# Designing a minibinder for an ADF-H domain

The binder covers a largely helical surface of an ADF-H domain-containing protein from Plakobranchidae, along with a neighbouring strand and loops that include the target's N-terminus.

Target: MASGVKVVDDVKLAFSNVSINSSSKKKEKLKYGIFKFSEDATQIVVDSTGKKGESENWEYDKLVQNLPANDVRYVAYDFEFLKMDGTPNSKVILVSWCPETSPIKKKMLAASSFNSLKTALGNPDKYLEGDCLSEVDTKAVLDKLQAKEGCNS

Starting binder, 89 residues: EEEEEEEEDEDELAEALLEKLYYLFKRLRRNEQSPDYEKALPEIKETREEFVDLLEEIEDLIENNDDFILIYAELRYFVEELKRPAKKR

Folding the sequences together gives this model.
């Protein structure tokens, strides 16, 4: 049996643009990309993208608060934070938003496809899954990033 | 006798089994993210086996059903990923 869900090239490009660190490509830099399933559920496609400061909802907490309450999404975000010692850092995170009130077929499809998405995007090492806002909000992200950002490695 | 109900009952059965699969999937993910991962390993293995067994039970209900075929394909792909060695944390 072959895998059925494809990650389209536009999603890969958007993630690459969220991941830009070079000053020479600053004009292409995105702050976030939001991805969804196509209507026939065969593809993961771009829902929306945005640059830092471009929309009212570019900040992380506002972005996730505006995710649909009964549908699934994936979010790529360039998350800026302070490490526990107070030094600035940033990490690109990938979030699976899978709220409890979504239809079961969508929930199962999104949950099972998350590994395929991670592989298609080059296996990002910072990711979360959540059924509700408290599992994907700033505090949840910081808990992941600071726990993994401990000591001098 | 109750001919038309059998097809609708199969769809309802498939959705009920997907709810159970989803529960097992979430439990697996929480255990893999546990601070005490080493202590969770026996439960992780048991949960994986239960998930695979349930997917095999549902297979005949969903394999040729247009409404579920993509979900089935992704679940089979997920099972193959579970058989690979776990990534180092």
């Amino acid at each position: 049996m072959a895998s059925g869900v494809k990650v389209v090239d536009d999603v890969k490009l958007a993630f690459s643009n969220v991941s830009i660190n070079s000053s020479s490509k600053k004009k292409e830099k995105l702050k976030y990309g939001i991805f969804k399933f196509s209507e026939d559920a065969t593809q993961i496609v771009v829902d929306s993208t945005g640059k830092k400061g471009e929309s009212e909802n570019w900040e992380y907490d506002k972005l996730v608060q505006n995710l649909p309450a009964n549908d699934v999404r994936y979010v790529a975000y360039d998350f800026e934070f302070l490490k526990m010692d107070g030094t600035p850092n940033s990490k690109v995170i990938l979030v699976s938003w899978c709220p409890e009130t979504s239809p079961i077929k969508k929930k199962m499809l999104a949950a099972s496809s998350f590994n395929s998405l991670k592989t298609a995007l080059g296996n990002p090492d910072k990711y979360l899954e959540g059924d509700c806002l408290s599992e994907v909000d700033t505090k949840a992200v910081l808990d992941k990033l600071q726990a993994k950002e401990g000591c001098n490695s | 006798e109750e001919e038309e109900e059998e097809e609708e009952d199969e769809d309802e059965l498939a959705e009920a089994l997907l709810e159970k699969l989803y529960y097992l999937f979430k439990r697996l993910r929480r255990n893999e993210q546990s601070p005490d991962y080493e202590k969770a390993l026996p439960e992780i293995k048991e949960t994986r086996e239960e998930f695979v067994d349930l997917l095999e039970e549902i297979e005949d209900l969903i394999e040729n059903n247009d409404d579920f075929i993509l979900i089935y394909a992704e679940l089979r792909y997920f099972v193959e990923e579970l058989k690979r060695p776990a990534k180092k944390r």

All structures and binding changes here are computed, not measured. Each variant is made from the incumbent, the best design so far, and its replacements carry forward only where stated. Residues belong to the binder unless marked as the target's.

## The loop and its flanking helices

Does the binder bind better with D67S+E81Q? Loop residue D67 grazes target K105; E81, in helix 3, has no steady contact.

Result: No, predicted binding is about the same. S67 hydrogen-bonds to target K105, perhaps merely replacing a charge attraction, while Q81 stays unengaged.

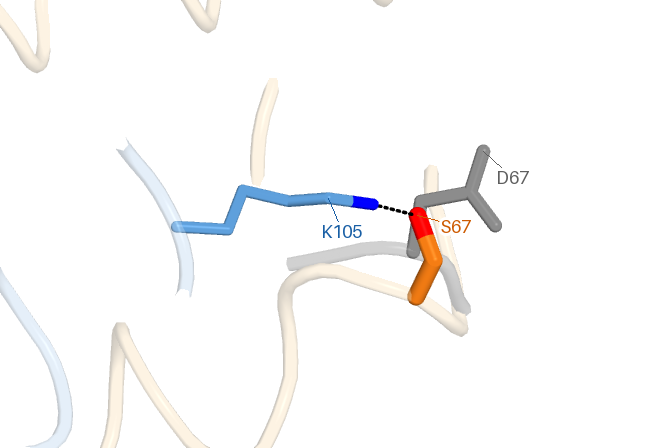
D67S beside target K105, with the old side chain gray, the new orange and the target blue. Each close-up shows one of several predicted models, with close polar atoms joined by dashes; only those that persist from model to model count as bonds in the text.

What does E74S do to affinity? E74, in helix 3, hydrogen-bonds to target S3 and the target G4 backbone.

Result: Predicted affinity is essentially unchanged. S74 rests against target S112 instead, which may offset the lost bonds.

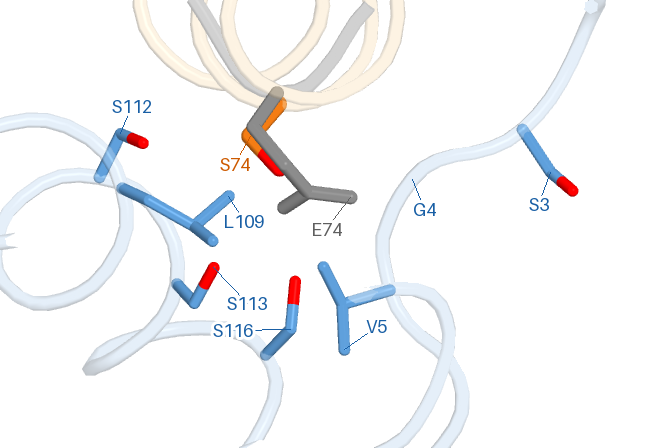
E74S among target S3, G4 and S112.

Is complex formation favoured or disfavoured by R29N+F78Y? R29, in helix 1, forms a salt bridge with target E129; F78, in helix 3, lacks a steady partner.

Result: Neither, in the prediction. N29 hydrogen-bonds to target E129, apparently an adequate substitute, and Y78 gains no contact.

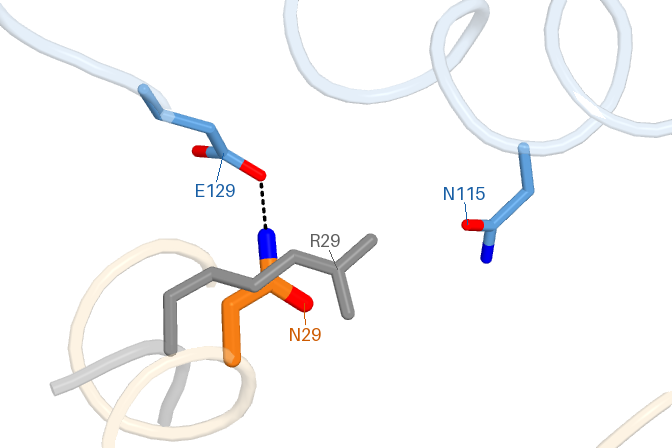
R29N near target N115 and E129.

E15W: keep or toss? E15, in helix 1, lies against target I104.

Result: Toss; predicted binding worsens. W15 touches target I104 and K105, while F68 loses contact with that lysine. The bulky ring may compete for room where an acid suited the nearby positive charge.

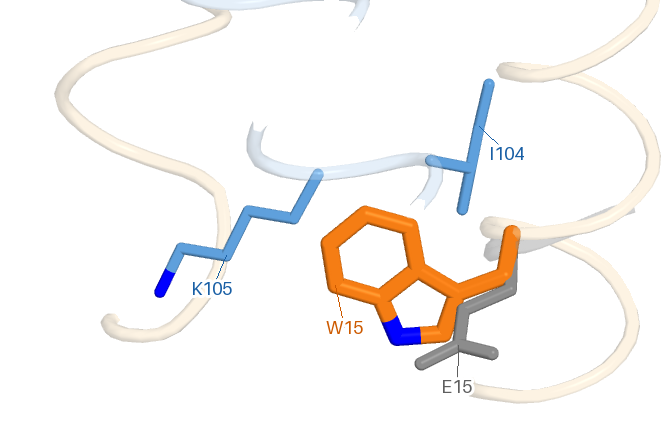
E15W beside target I104 and K105.

## Loop positions

Does binding get worse or better with E63L+F68Y? Of these loop residues, only F68 has a steady contact, with target K105.

Result: Most likely neither, as modelled. Y68 keeps that contact, plausibly because the aromatic ring survives, and L63 finds no partner.

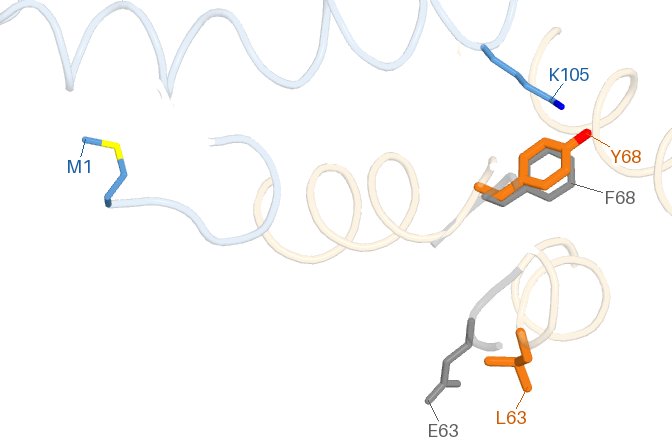
F68Y and E63L with target M1 and K105.

Is binding tighter, looser or the same with K87T? K87 sits in the C-terminal loop, without lasting target contact.

Result: The same, by prediction. T87 is equally unengaged, which probably explains the indifference.

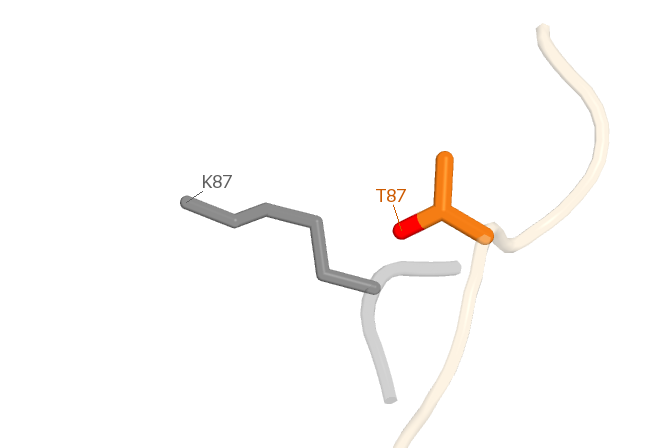
K87T, with the old binder laid onto the new pose and no target residue close enough to draw.

## Helix 3 and the interface edges

Does the binder bind better with Y77K? Y77, in helix 3, only brushes target S116.

Result: Yes, predicted binding improves, and this becomes the incumbent. K77 hydrogen-bonds to the target S3 backbone, while E74 shifts from target S3 and G4 to target V5, S112, S113 and S116. A flexible lysine may suit this polar edge better than a ring.

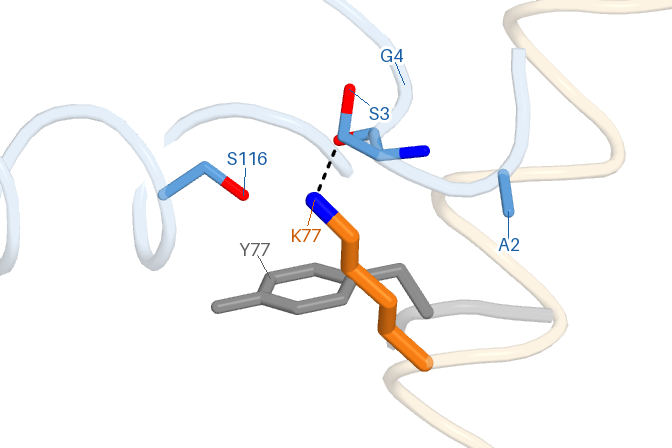
Y77K near target S3 and S116.

What does Q33D do to affinity? Q33, in helix 1, has no steady target partner.

Result: Computed affinity stays about level. D33 forms a salt bridge with target K144, but such peripheral pairs may gain little in competition with water.

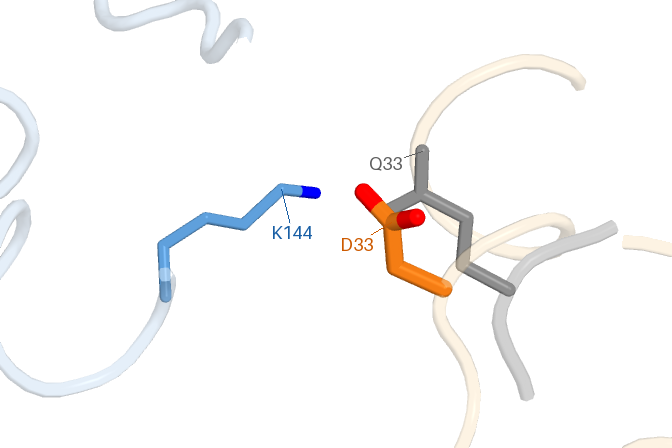
Q33D beside target K144.

Is complex formation favoured or disfavoured by E74N? E74 now touches target V5, S112 and S113, and hydrogen-bonds to the target's V5 backbone and S116.

Result: Neither, as computed. N74 hydrogen-bonds to target S112 and S113, while K77 loses its bond to target S3. One polar network seems to replace another.

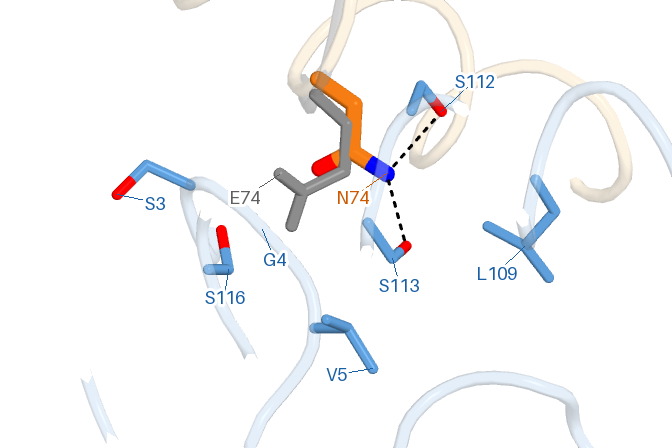
E74N among target V5, S112, S113 and S116.

## Around the hydrophobic patch

L21M: keep or toss? L21, in helix 1, makes glancing contact with target M108.

Result: Either; predicted binding is unaffected, so L21 stays. M21 scarcely reaches target M108, suggesting that this swap of similar hydrophobic side chains changes little.

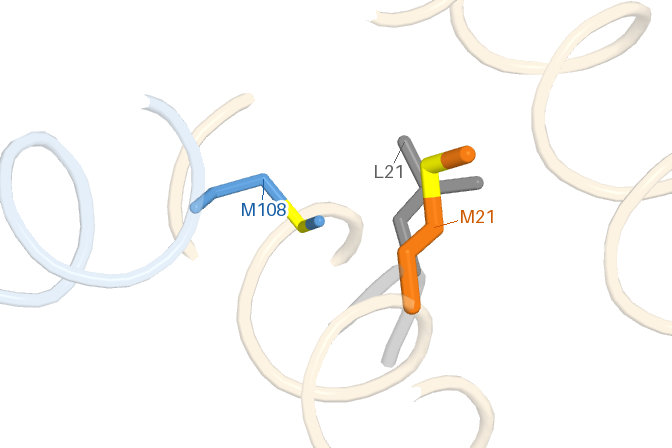
L21M near target M108.

Does binding get worse or better with L18A+R76E? L18, in helix 1, skims target I104, K105 and M108; R76, in helix 3, has no steady contact.

Result: Far worse, by prediction. A18 still skims target I104 and M108, and E76 has no partner, so contacts do not explain the drop. The binder's internal packing or charge balance may suffer, but neither replacement is tested alone.

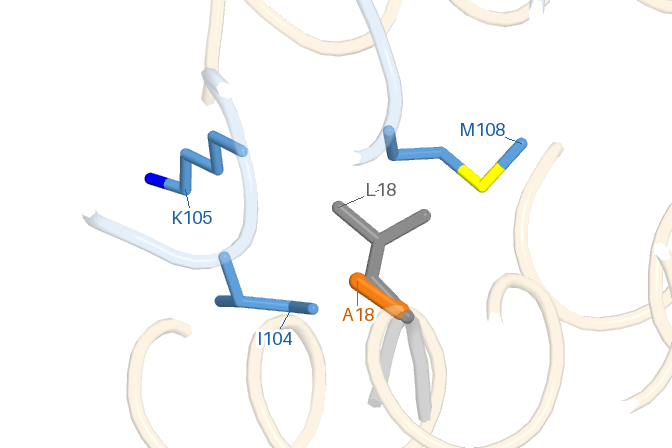
L18A beside target I104, K105 and M108.

Is binding tighter, looser or the same with F25W+K77T? F25, in helix 1, presses against target M108, A111 and S112; K77 bonds to the target S3 backbone.

Result: Much looser, as modelled. W25 loses target S112, T77 has no steady contact, and E74 loses target S113 and S116. An oversized ring, the missing lysine or both could be responsible.

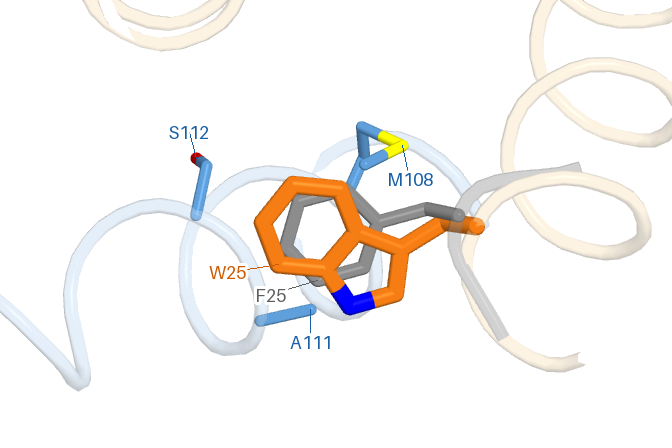
F25W with target M108, A111 and S112.

## Beside the target's N-terminus

Does the binder bind better with E74D? E74 spans from the target's V5 backbone to its S112, S113 and S116.

Result: No, predicted binding is worse. D74 engages only target S112, and K77 loses its backbone bond. Since serine and asparagine are tolerated, shortening alone is an unlikely cause; a short acid may hold its charge where too few hydrogen bonds satisfy it.

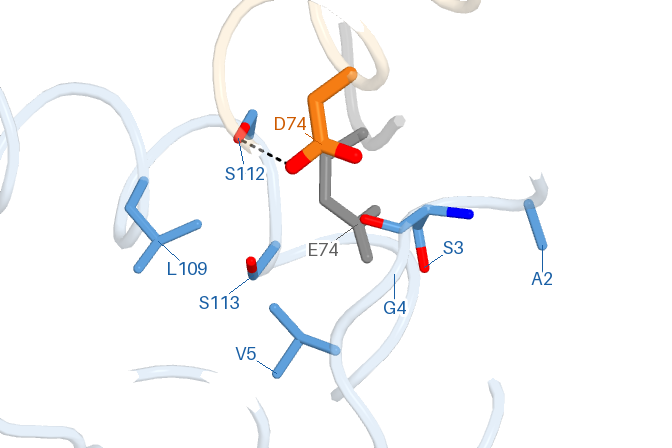
E74D among target V5, S112 and S113.

What does L70M do to affinity? L70, in helix 3, rests on target G4 and T42.

Result: It raises predicted affinity, giving a new incumbent. M70 keeps both contacts and adds target V5, probably because its unbranched side chain reaches further. Elsewhere, K26 and R30 gain salt bridges to target E100 and E135, respectively.

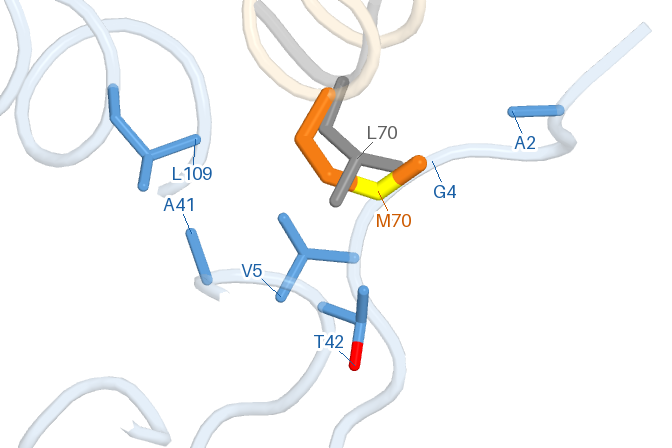
L70M with target G4, V5 and T42.

Is complex formation favoured or disfavoured by F68E+A73T? Loop residue F68 lies against target K105, and A73, in helix 3, against target A2.

Result: Disfavoured, in the prediction. E68 gains a salt bridge to target K105 as D67 loses one, T73 meets target G4, and D66 approaches the like-charged target D40. Crowded negative charge or a branched threonine in the helix could be costly; their effects are not separated.

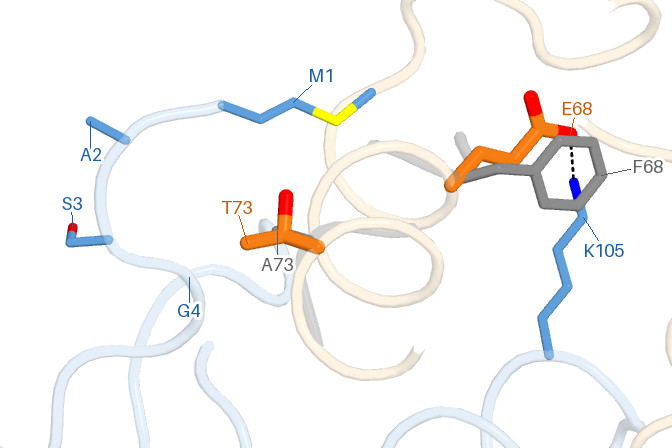
A73T and F68E near target A2, G4 and K105.

## The face of helix 1 and its partners

Y22V: keep or toss? Y22, in helix 1, contacts target C98, I104, K107, M108 and A111.

Result: Toss; predicted binding worsens greatly. V22 loses target C98 and A111, and is probably too small to fill the space the ring covers.

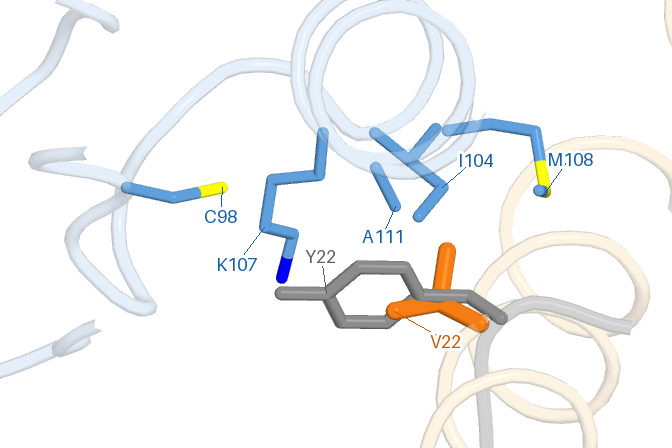
Y22V among target C98, I104, K107, M108 and A111.

Does binding get worse or better with K26R+F68Y? K26, in helix 1, forms salt bridges with target E100 and D131; F68 touches target K105.

Result: Better, as modelled, and both replacements join the incumbent. R26 pairs with target E129 and D131, while Y68 retains target K105. Arginine's broad charged group may span these acids well. The neutral outcome of E63L+F68Y points toward K26R, though no variant isolates it.

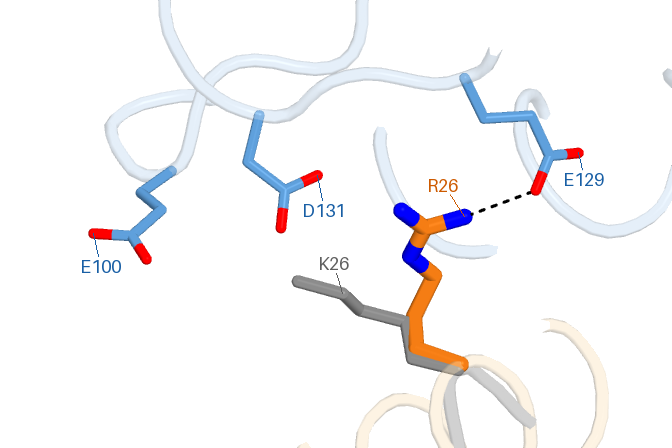
K26R near target E100, E129 and D131.

Is binding tighter, looser or the same with F25A+E74N? F25 covers target M108, A111 and S112; E74 engages target V5, S112, S113 and S116.

Result: Looser, by prediction. A25 hardly reaches target M108, and I71 loses that residue, while N74 hydrogen-bonds to the target's V5 backbone, S112 and S113. Because E74N alone is neutral on an earlier incumbent, the missing ring is the likelier cause.

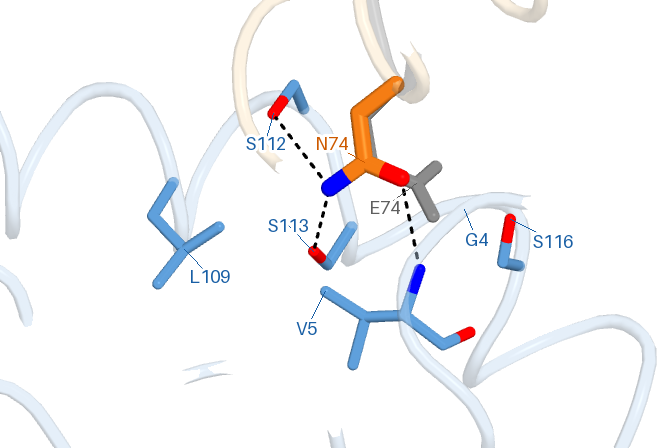
E74N with target V5, S112, S113 and S116.

## The whole interface

The best design carries K26R+F68Y+L70M+Y77K. It is predicted to bind far better than the starting binder, with a confidently modelled interface.

Final binder: EEEEEEEEDEDELAEALLEKLYYLFRRLRRNEQSPDYEKALPEIKETREEFVDLLEEIEDLIENNDDYIMIYAELRKFVEELKRPAKKR

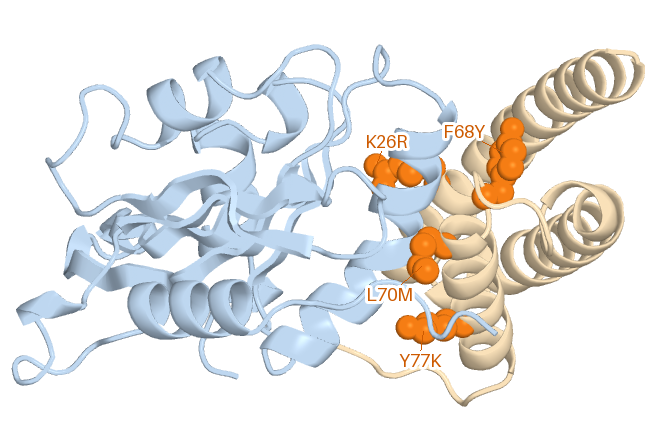
The final complex, target pale blue and binder pale orange, with side chains that differ from the start as orange spheres.

The predictions favour aromatic cover for the target's hydrophobic patch around I104, M108 and A111: tyrosine at binder position 22 and probably phenylalanine at 25, with I71 and L75 alongside. Near the target's N-terminus they favour methionine at 70, lysine at 77, and glutamate or a small neutral polar residue at 74. Basic R26, R29 and R30 complement target E129, D131 and E135, while acidic D11, E15 and D67 and a ring at 68 surround target K105.

They argue against valine at 22, tryptophan at 15 and aspartate at 74. On the weaker evidence of paired replacements, they also discourage resizing F25, or introducing L18A+R76E or F68E+A73T. An extra salt bridge at the edge does not by itself ensure better predicted binding.